A tryptophan on a helix of the target, the U-box domain-containing protein from Bdelloidea, was the most distinctive residue of the site addressed here with a nanobody (VHH). It was the only tryptophan in the target sequence, and loops rich in leucine, proline and threonine supplied much of the surrounding surface.

Target sequence: MSSVDIQQYLICPLTLQLFNDPVTAEDGHTYERKAITEWITQHDTSPVTKKFLSINRLTPNCAIKDAVETFERQQAQRNIQSDVSIADANANG

Starting nanobody: EVQLVESGGGVVQPGRSLRLSCAASGFEIDYYAMHWVRQAPGKGLEWIGNILPLGTTQYNPSLKSLVTISRDDSTNTLYLQMNSLRAEDTAIYYCARGDPLYAYRYDDINYLDSWGKGTLVTVSS

The predicted pose of the binder on its target:
């Protein structure tokens, strides 16, 4: 897997960044906890389905969290073994 | 009906600044990743940057020092501020809407589902 071949399920749809604290909401979609929490302060609907969404129950997605950690560990090993510049585009908040 | 209408293009002198606008209708722009893309004469599409639903921006690294993307949710309008314009910035500038569920790279223009018709910016003396 190349360093830019990131699977969609590892990336939060609100931040377009790798998950750090992935949680699954009642709409069945997984979000970064801070992102969906902030979204709901401004909206009462799912950012995906556009239907009412409460965040009273956010379930940690341990499988995705583990998958992201594995991906990051593999990237760190590749970057240690490479001369290629590490300066690539990163999301900024 | 989803519509995106760019404006603010025109002829400007090198070194000047320009702000482009994109008026969106038929949807609320803070639910989508909104993008700016340009196409210089005889060239392919070049992604400029985006603004995500929560307001975070991402930029093409080669353009990051020259551009700023913002939006006004109350007027449903996307903006591109460009500074220190050069002749190579001559292009048609498009705004486009992305669905965050289908974009697994922030700069992937293949998943932009709605595009404006573009506004021409010509940088010449």
């Amino acid at each position: 897997m190349s360093s830019v071949d990131i699977q969609q399920y590892l990336i939060c749809p609100l931040t377009l960044q790798l998950f750090n604290d992935p949680v699954t909401a009642e709409d069945g979609h997984t979000y970064e906890r801070k992102a969906i929490t902030e979204w709901i302060t401004q909206h009462d609907t799912s950012p995906v389905t556009k239907k009412f969404l409460s965040i009273n129950r956010l379930t940690p997605n341990c499988a995705i969290k583990d998958a992201v950690e594995t991906f990051e560990r593999q990237q760190a090993q590749r970057n240690i073994q490479s001369d290629v510049s590490i300066a690539d585009a990163n999301a900024n908040g | 009906e989803v519509q995106l209408v760019e404006s603010g293009g025109g002829v400007v002198q090198p070194g000047r600044s320009l702000r482009l606008s994109c008026a969106a209708s038929g949807f609320e722009i803070d639910y989508y990743a909104m993008h700016w893309v340009r196409q210089a004469p005889g060239k392919g599409l070049e992604w400029i940057g985006n603004i995500l639903p929560l307001g975070t921006t991402q930029y093409n690294p080669s353009l990051k020092s020259l551009v700023t993307i913002s939006r006004d949710d109350s007027t449903n309008t996307l903006y591109l501020q460009m500074n220190s314009l050069r002749a190579e910035d001559t292009a048609i500038y498009y705004c486009a809407r992305g669905d965050p569920l289908y974009a697994y790279r922030y700069d992937d223009i293949n998943y932009l589902d709605s595009w404006g018709k573009g506004t021409l910016v010509t940088v010449s003396s």

Residues were numbered sequentially along each chain, without an antibody numbering scheme. All structures were predicted, and every effect was read from a computed interface score that was not confirmed by experiment.

In the starting model, the target's tryptophan, W39, was contacted by binder Y31 in CDR1 and by P53 and L54 in CDR2. Binder D30, Y31 and Y32 formed hydrogen bonds to target H43, T45 and K50, respectively. Binder L52 lay against target T15 and L16, while CDR3 reached target Q8, P13, L16 and V48. Each design was compared with the baseline, meaning the best design up to that point.

Mutation of N to W at position 50, in CDR2, lowered predicted affinity. Binder N50 had only grazed target L16, and with tryptophan in its place the nanobody could not be positioned reliably. The large indole may have needed more room than this edge of the interface offered. The starting sequence remained the baseline.

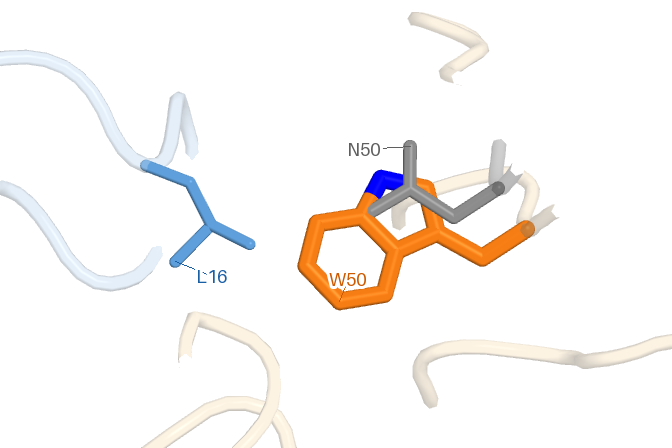
N to W at binder position 50 is shown near target L16, with the old side chain in gray, the new one in orange and the target residue in blue. Dashes in these pictures mark polar contacts in a single prediction; the description keeps to bonds found in a majority of the models.

With P changed to V at position 100, in CDR3, the modelled interface improved. The proline had rested on target P13, whereas the valine lightly touched P13, P47 and V48, and binder A103 gained a contact with target L16. Removing the proline ring may have let the loop settle differently while keeping a small nonpolar group at this hydrophobic patch. V100 was carried forward.

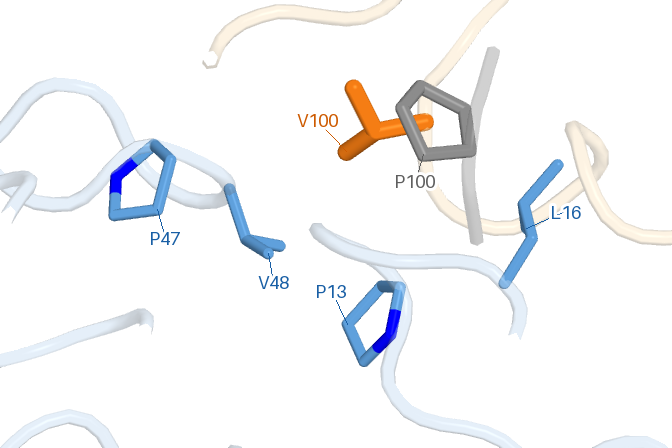
P to V at binder position 100 is shown with target P13, L16, P47 and V48.

A design with L to N at position 54, in CDR2, was far inferior by the score. In the baseline, the leucine lay against target L14 and the helical residues A35, E38 and W39; the mutant gave no dependable binding geometry. Asparagine is close to leucine in size, but its polar amide probably suited this largely nonpolar surface poorly.

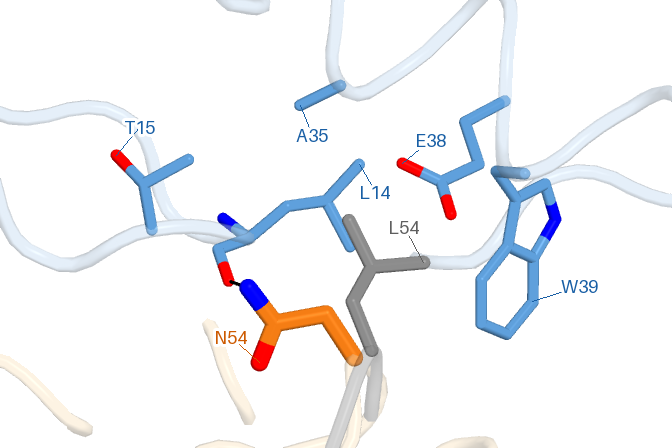
L to N at binder position 54 is shown with target L14, T15, A35, E38 and W39.

Mutation of L to F at position 54 was expected to reduce affinity sharply. In place of leucine's fit against target L14, A35, E38 and W39, the model offered only an uncertain complex. Hydrophobicity alone therefore seemed insufficient, and a larger, flat ring may have been the wrong shape for the space. L54 was retained.

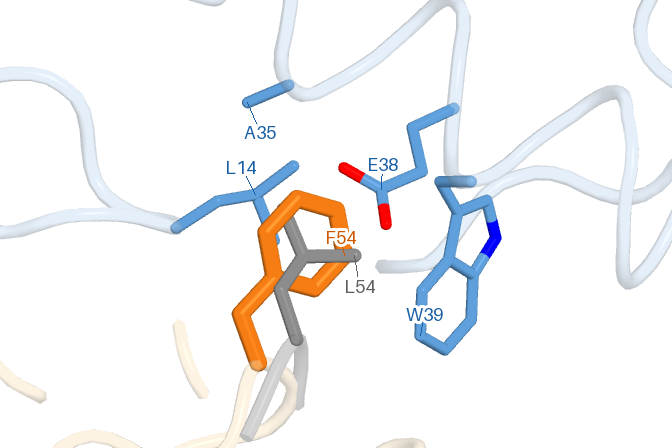
L to F at binder position 54 is shown with target L14, A35, E38 and W39.

Predicted affinity was lower after mutation of Y to F at position 31, in CDR1. The tyrosine had nestled among target W39, H43, P47 and K50 and formed a hydrogen bond to T45. Phenylalanine lacks only the hydroxyl, which suggested a role for that group, although the mutant's placement was too uncertain to show which contacts survived.

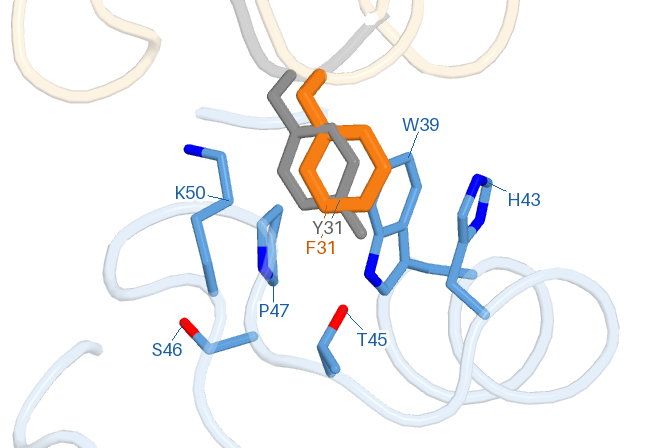
Y to F at binder position 31 is shown with target W39, H43, T45, P47 and K50.

When Y was changed to D at position 31, the modelled interface deteriorated severely. No reliable arrangement of the two chains emerged. Aspartate might in principle have paired with target K50, but its short, charged side chain presumably could not replace an aromatic ring against W39, H43 and P47.

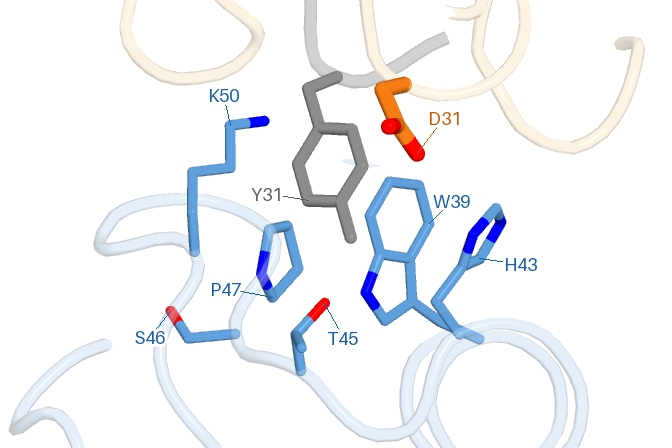
Y to D at binder position 31 is shown with target W39, H43, T45, P47 and K50.

The design carrying L to I at position 101, in CDR3, was inferior by the score. Binder L101 had contacted target V48 and used its backbone to form a hydrogen bond with target Q8, whereas isoleucine barely reached either residue. Moving the branch closer to the main chain may have disturbed both the side-chain fit and the backbone geometry. L101 was kept.

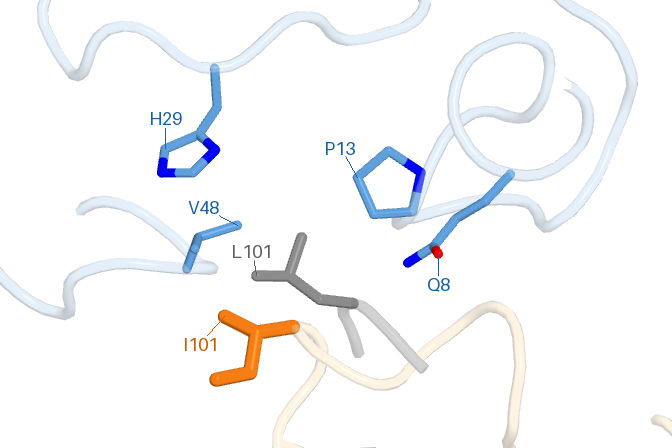
L to I at binder position 101 is shown with target Q8, P13, H29 and V48.

Mutation of Y to R at position 31 gave much lower predicted affinity. The tyrosine's contacts with target W39, H43, T45, P47 and K50 gave way to a poorly defined complex. Arginine can stack on aromatic rings and donate hydrogen bonds, but its flexibility and its positive charge near target K50 may have outweighed those abilities. Y31 stayed in the baseline.

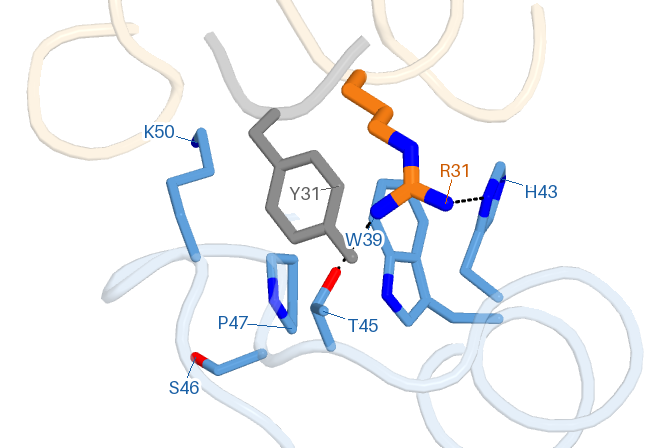
Y to R at binder position 31 is shown with target W39, H43, T45, P47 and K50.

Mutation of P to L at position 53, in CDR2, was expected to enhance affinity greatly. Leucine met the same target residues as proline had, L14 and W39, but packing appeared elsewhere: binder D30 against target H43, and binder V100 against target P13 and V48. The longer side chain or the freer backbone may have seated the whole nanobody more closely. This design, carrying L53 and V100, became the baseline.

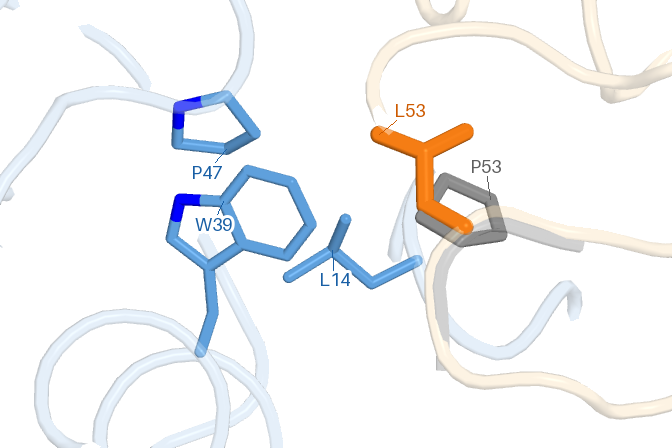
P to L at binder position 53 is shown with target L14, W39 and P47.

Changing Y to P at position 104, in CDR3, made the modelled interface deteriorate. The tyrosine had both packed against target Q8 and formed a hydrogen bond to it, while proline merely brushed Q8 and I11. Binder L52 gained target T15 and binder V100 exchanged target V48 for L16, but binder D30 and L54 lost their packing against target H43 and L14, respectively. The new contacts apparently did not make up for the losses, and Y104 was retained.

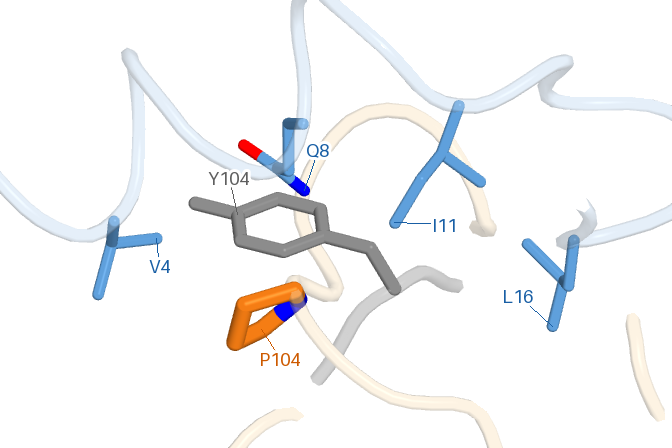
Y to P at binder position 104 is shown with target V4, Q8, I11 and L16.

Mutation of I to P at position 109, also in CDR3, left predicted affinity essentially unchanged. Neither residue made a persistent contact with the target, consistent with a position outside the binding surface. The mutation was not adopted.

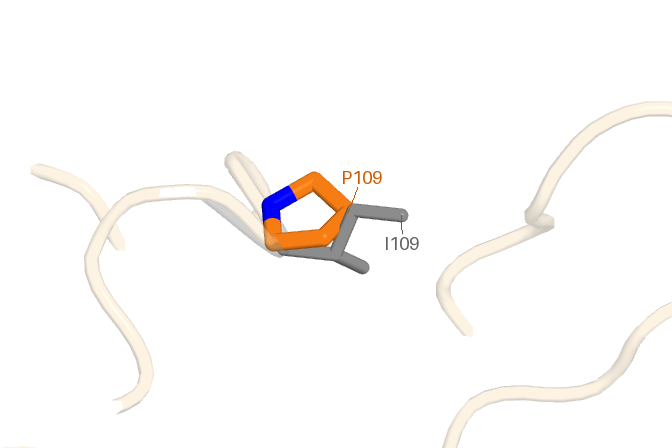
I to P at binder position 109 is shown, with no target residue near enough to be drawn.

A design reverting V to P at position 100 was inferior by the score. Valine's contacts with target P13 and V48 shrank to a glancing touch on P13, the nanobody shifted on the target, and binder D30 no longer packed against target H43. Valine thus kept its modelled advantage in the presence of L53 and remained in the baseline.

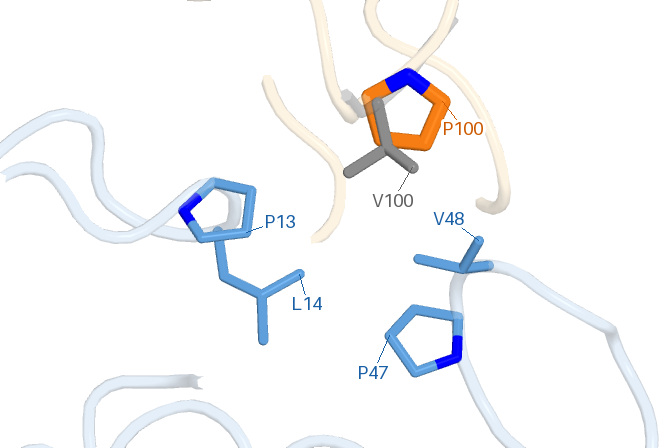
V to P at binder position 100 is shown with target P13, L14, P47 and V48.

With L changed to Y at position 52, in CDR2, predicted affinity was far lower. Both side chains contacted target L16, but in the mutant binder L54 lost its contact with target L14. The bulkier ring may have displaced the loop, although this modest change in contacts did not explain the size of the effect. L52 was kept.

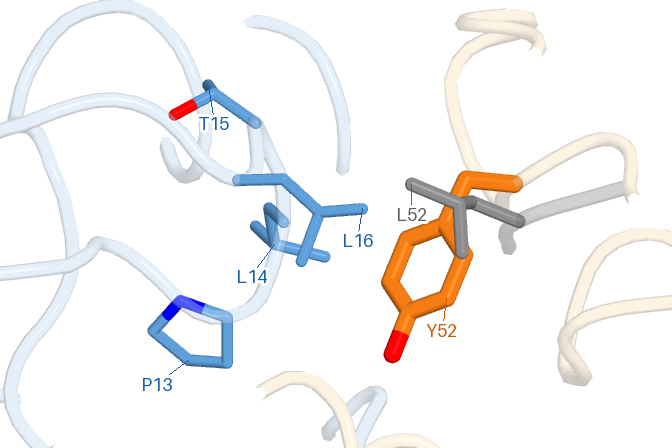
L to Y at binder position 52 is shown with target P13, L14, T15 and L16.

On mutation of L to Y at position 53, the modelled interface deteriorated greatly. Leucine had fitted against target L14 and W39, whereas the tyrosine design could not be placed with confidence. A space that accepted proline and favored leucine was probably too confined for a long, rigid ring with a polar tip.

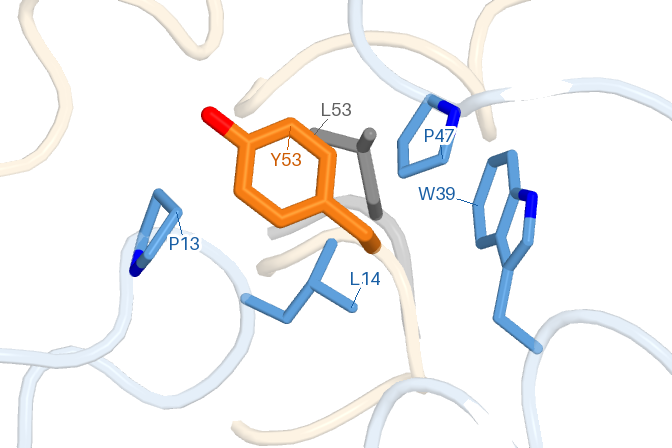
L to Y at binder position 53 is shown with target P13, L14, W39 and P47.

Mutation of Y to F at position 31, now on the baseline containing L53, was expected to reduce affinity. This time the complex was defined well enough to inspect. Phenylalanine kept the contacts with target W39, H43 and K50 but lost the hydrogen bond to T45 and the packing against P47. The tyrosine hydroxyl therefore appeared to supply a polar anchor and perhaps to hold the ring in place, and Y31 was retained.

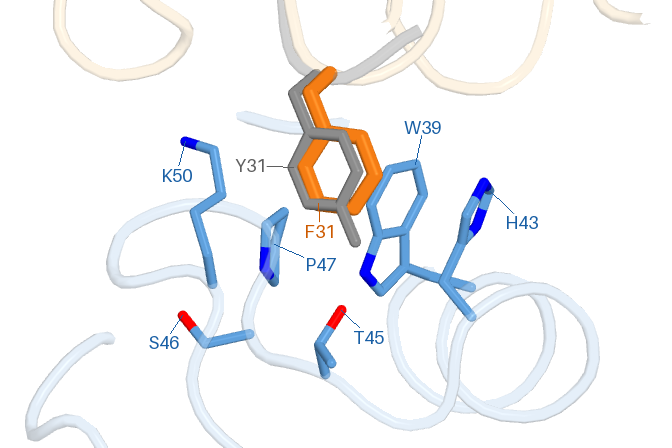
Y to F at binder position 31 is shown with target W39, H43, T45, P47 and K50.

The design with A to V at position 33, in CDR1, was superior by the score. Neither alanine nor valine touched the target consistently, but binder L52 gained a contact with target T15. The benefit was presumably indirect, perhaps because the larger side chain supported the neighboring CDR2 loop, though the contacts did not establish a mechanism. V33 joined the baseline.

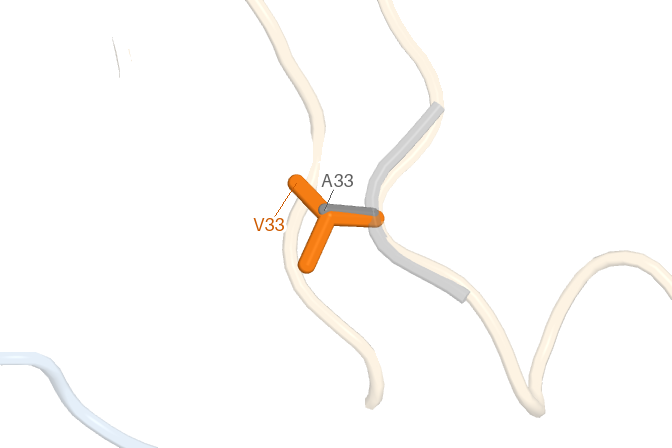
A to V at binder position 33 is shown, with no target residue near enough to be drawn.

Changing L to V at position 53 lowered predicted affinity. In this baseline, leucine contacted target P47 as well as L14 and W39. Valine held L14 and W39 but not P47, and added packing of binder Y31 against target T45 did not compensate. With proline and tyrosine also disfavored, the position seemed to prefer an aliphatic side chain of leucine's reach.

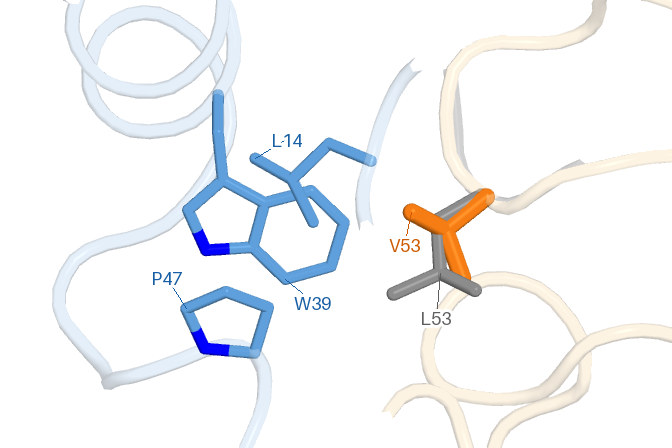
L to V at binder position 53 is shown with target L14, W39 and P47.

The best design overall combined A to V at position 33, P to L at position 53 and P to V at position 100. It was far superior to the starting nanobody by the score, and its interface was predicted with confidence.

Final nanobody: EVQLVESGGGVVQPGRSLRLSCAASGFEIDYYVMHWVRQAPGKGLEWIGNILLLGTTQYNPSLKSLVTISRDDSTNTLYLQMNSLRAEDTAIYYCARGDVLYAYRYDDINYLDSWGKGTLVTVSS

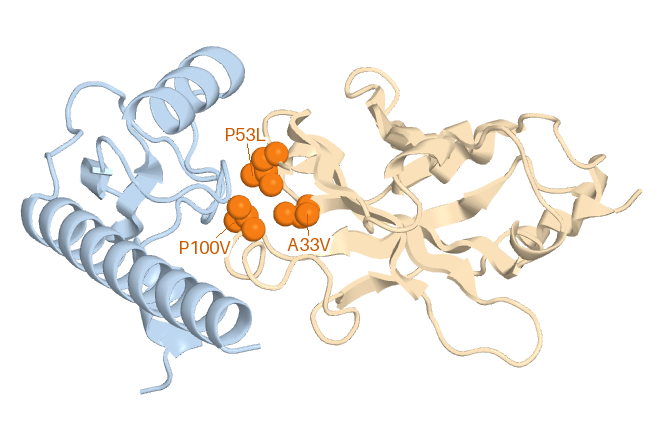
The whole final complex is shown with the target in pale blue, the binder in pale orange and the side chains that differ from the start as orange spheres.

Taken together, the predictions favored a binder that surrounded target W39 with a tyrosine from CDR1 and leucines from CDR2. At binder position 31, tyrosine was preferred for what appeared to be a double role, with its ring against target W39, H43, P47 and K50 and a hydrogen bond to T45. Leucine was the best residue tested at binder positions 52, 53 and 54, which together covered target L14, T15, L16 and P47 and the helix face formed by A35, E38 and W39. Valine at binder position 33 helped without steady contact of its own.

In CDR3, the predictions favored valine at position 100 against target P13 and V48, leucine at 101 against target H29 and V48, and tyrosine at 104 against target V4 and Q8, with a hydrogen bond to Q8. Binder D30, Y32, A103 and Y106 completed the modelled interface but were not varied. The changes to avoid, by the score, were aromatic residues at binder positions 50, 52, 53 and 54, a polar amide at 54, a shorter side chain at 53, a charge or a missing hydroxyl at 31, isoleucine at 101, and proline at 53, 100 or 104.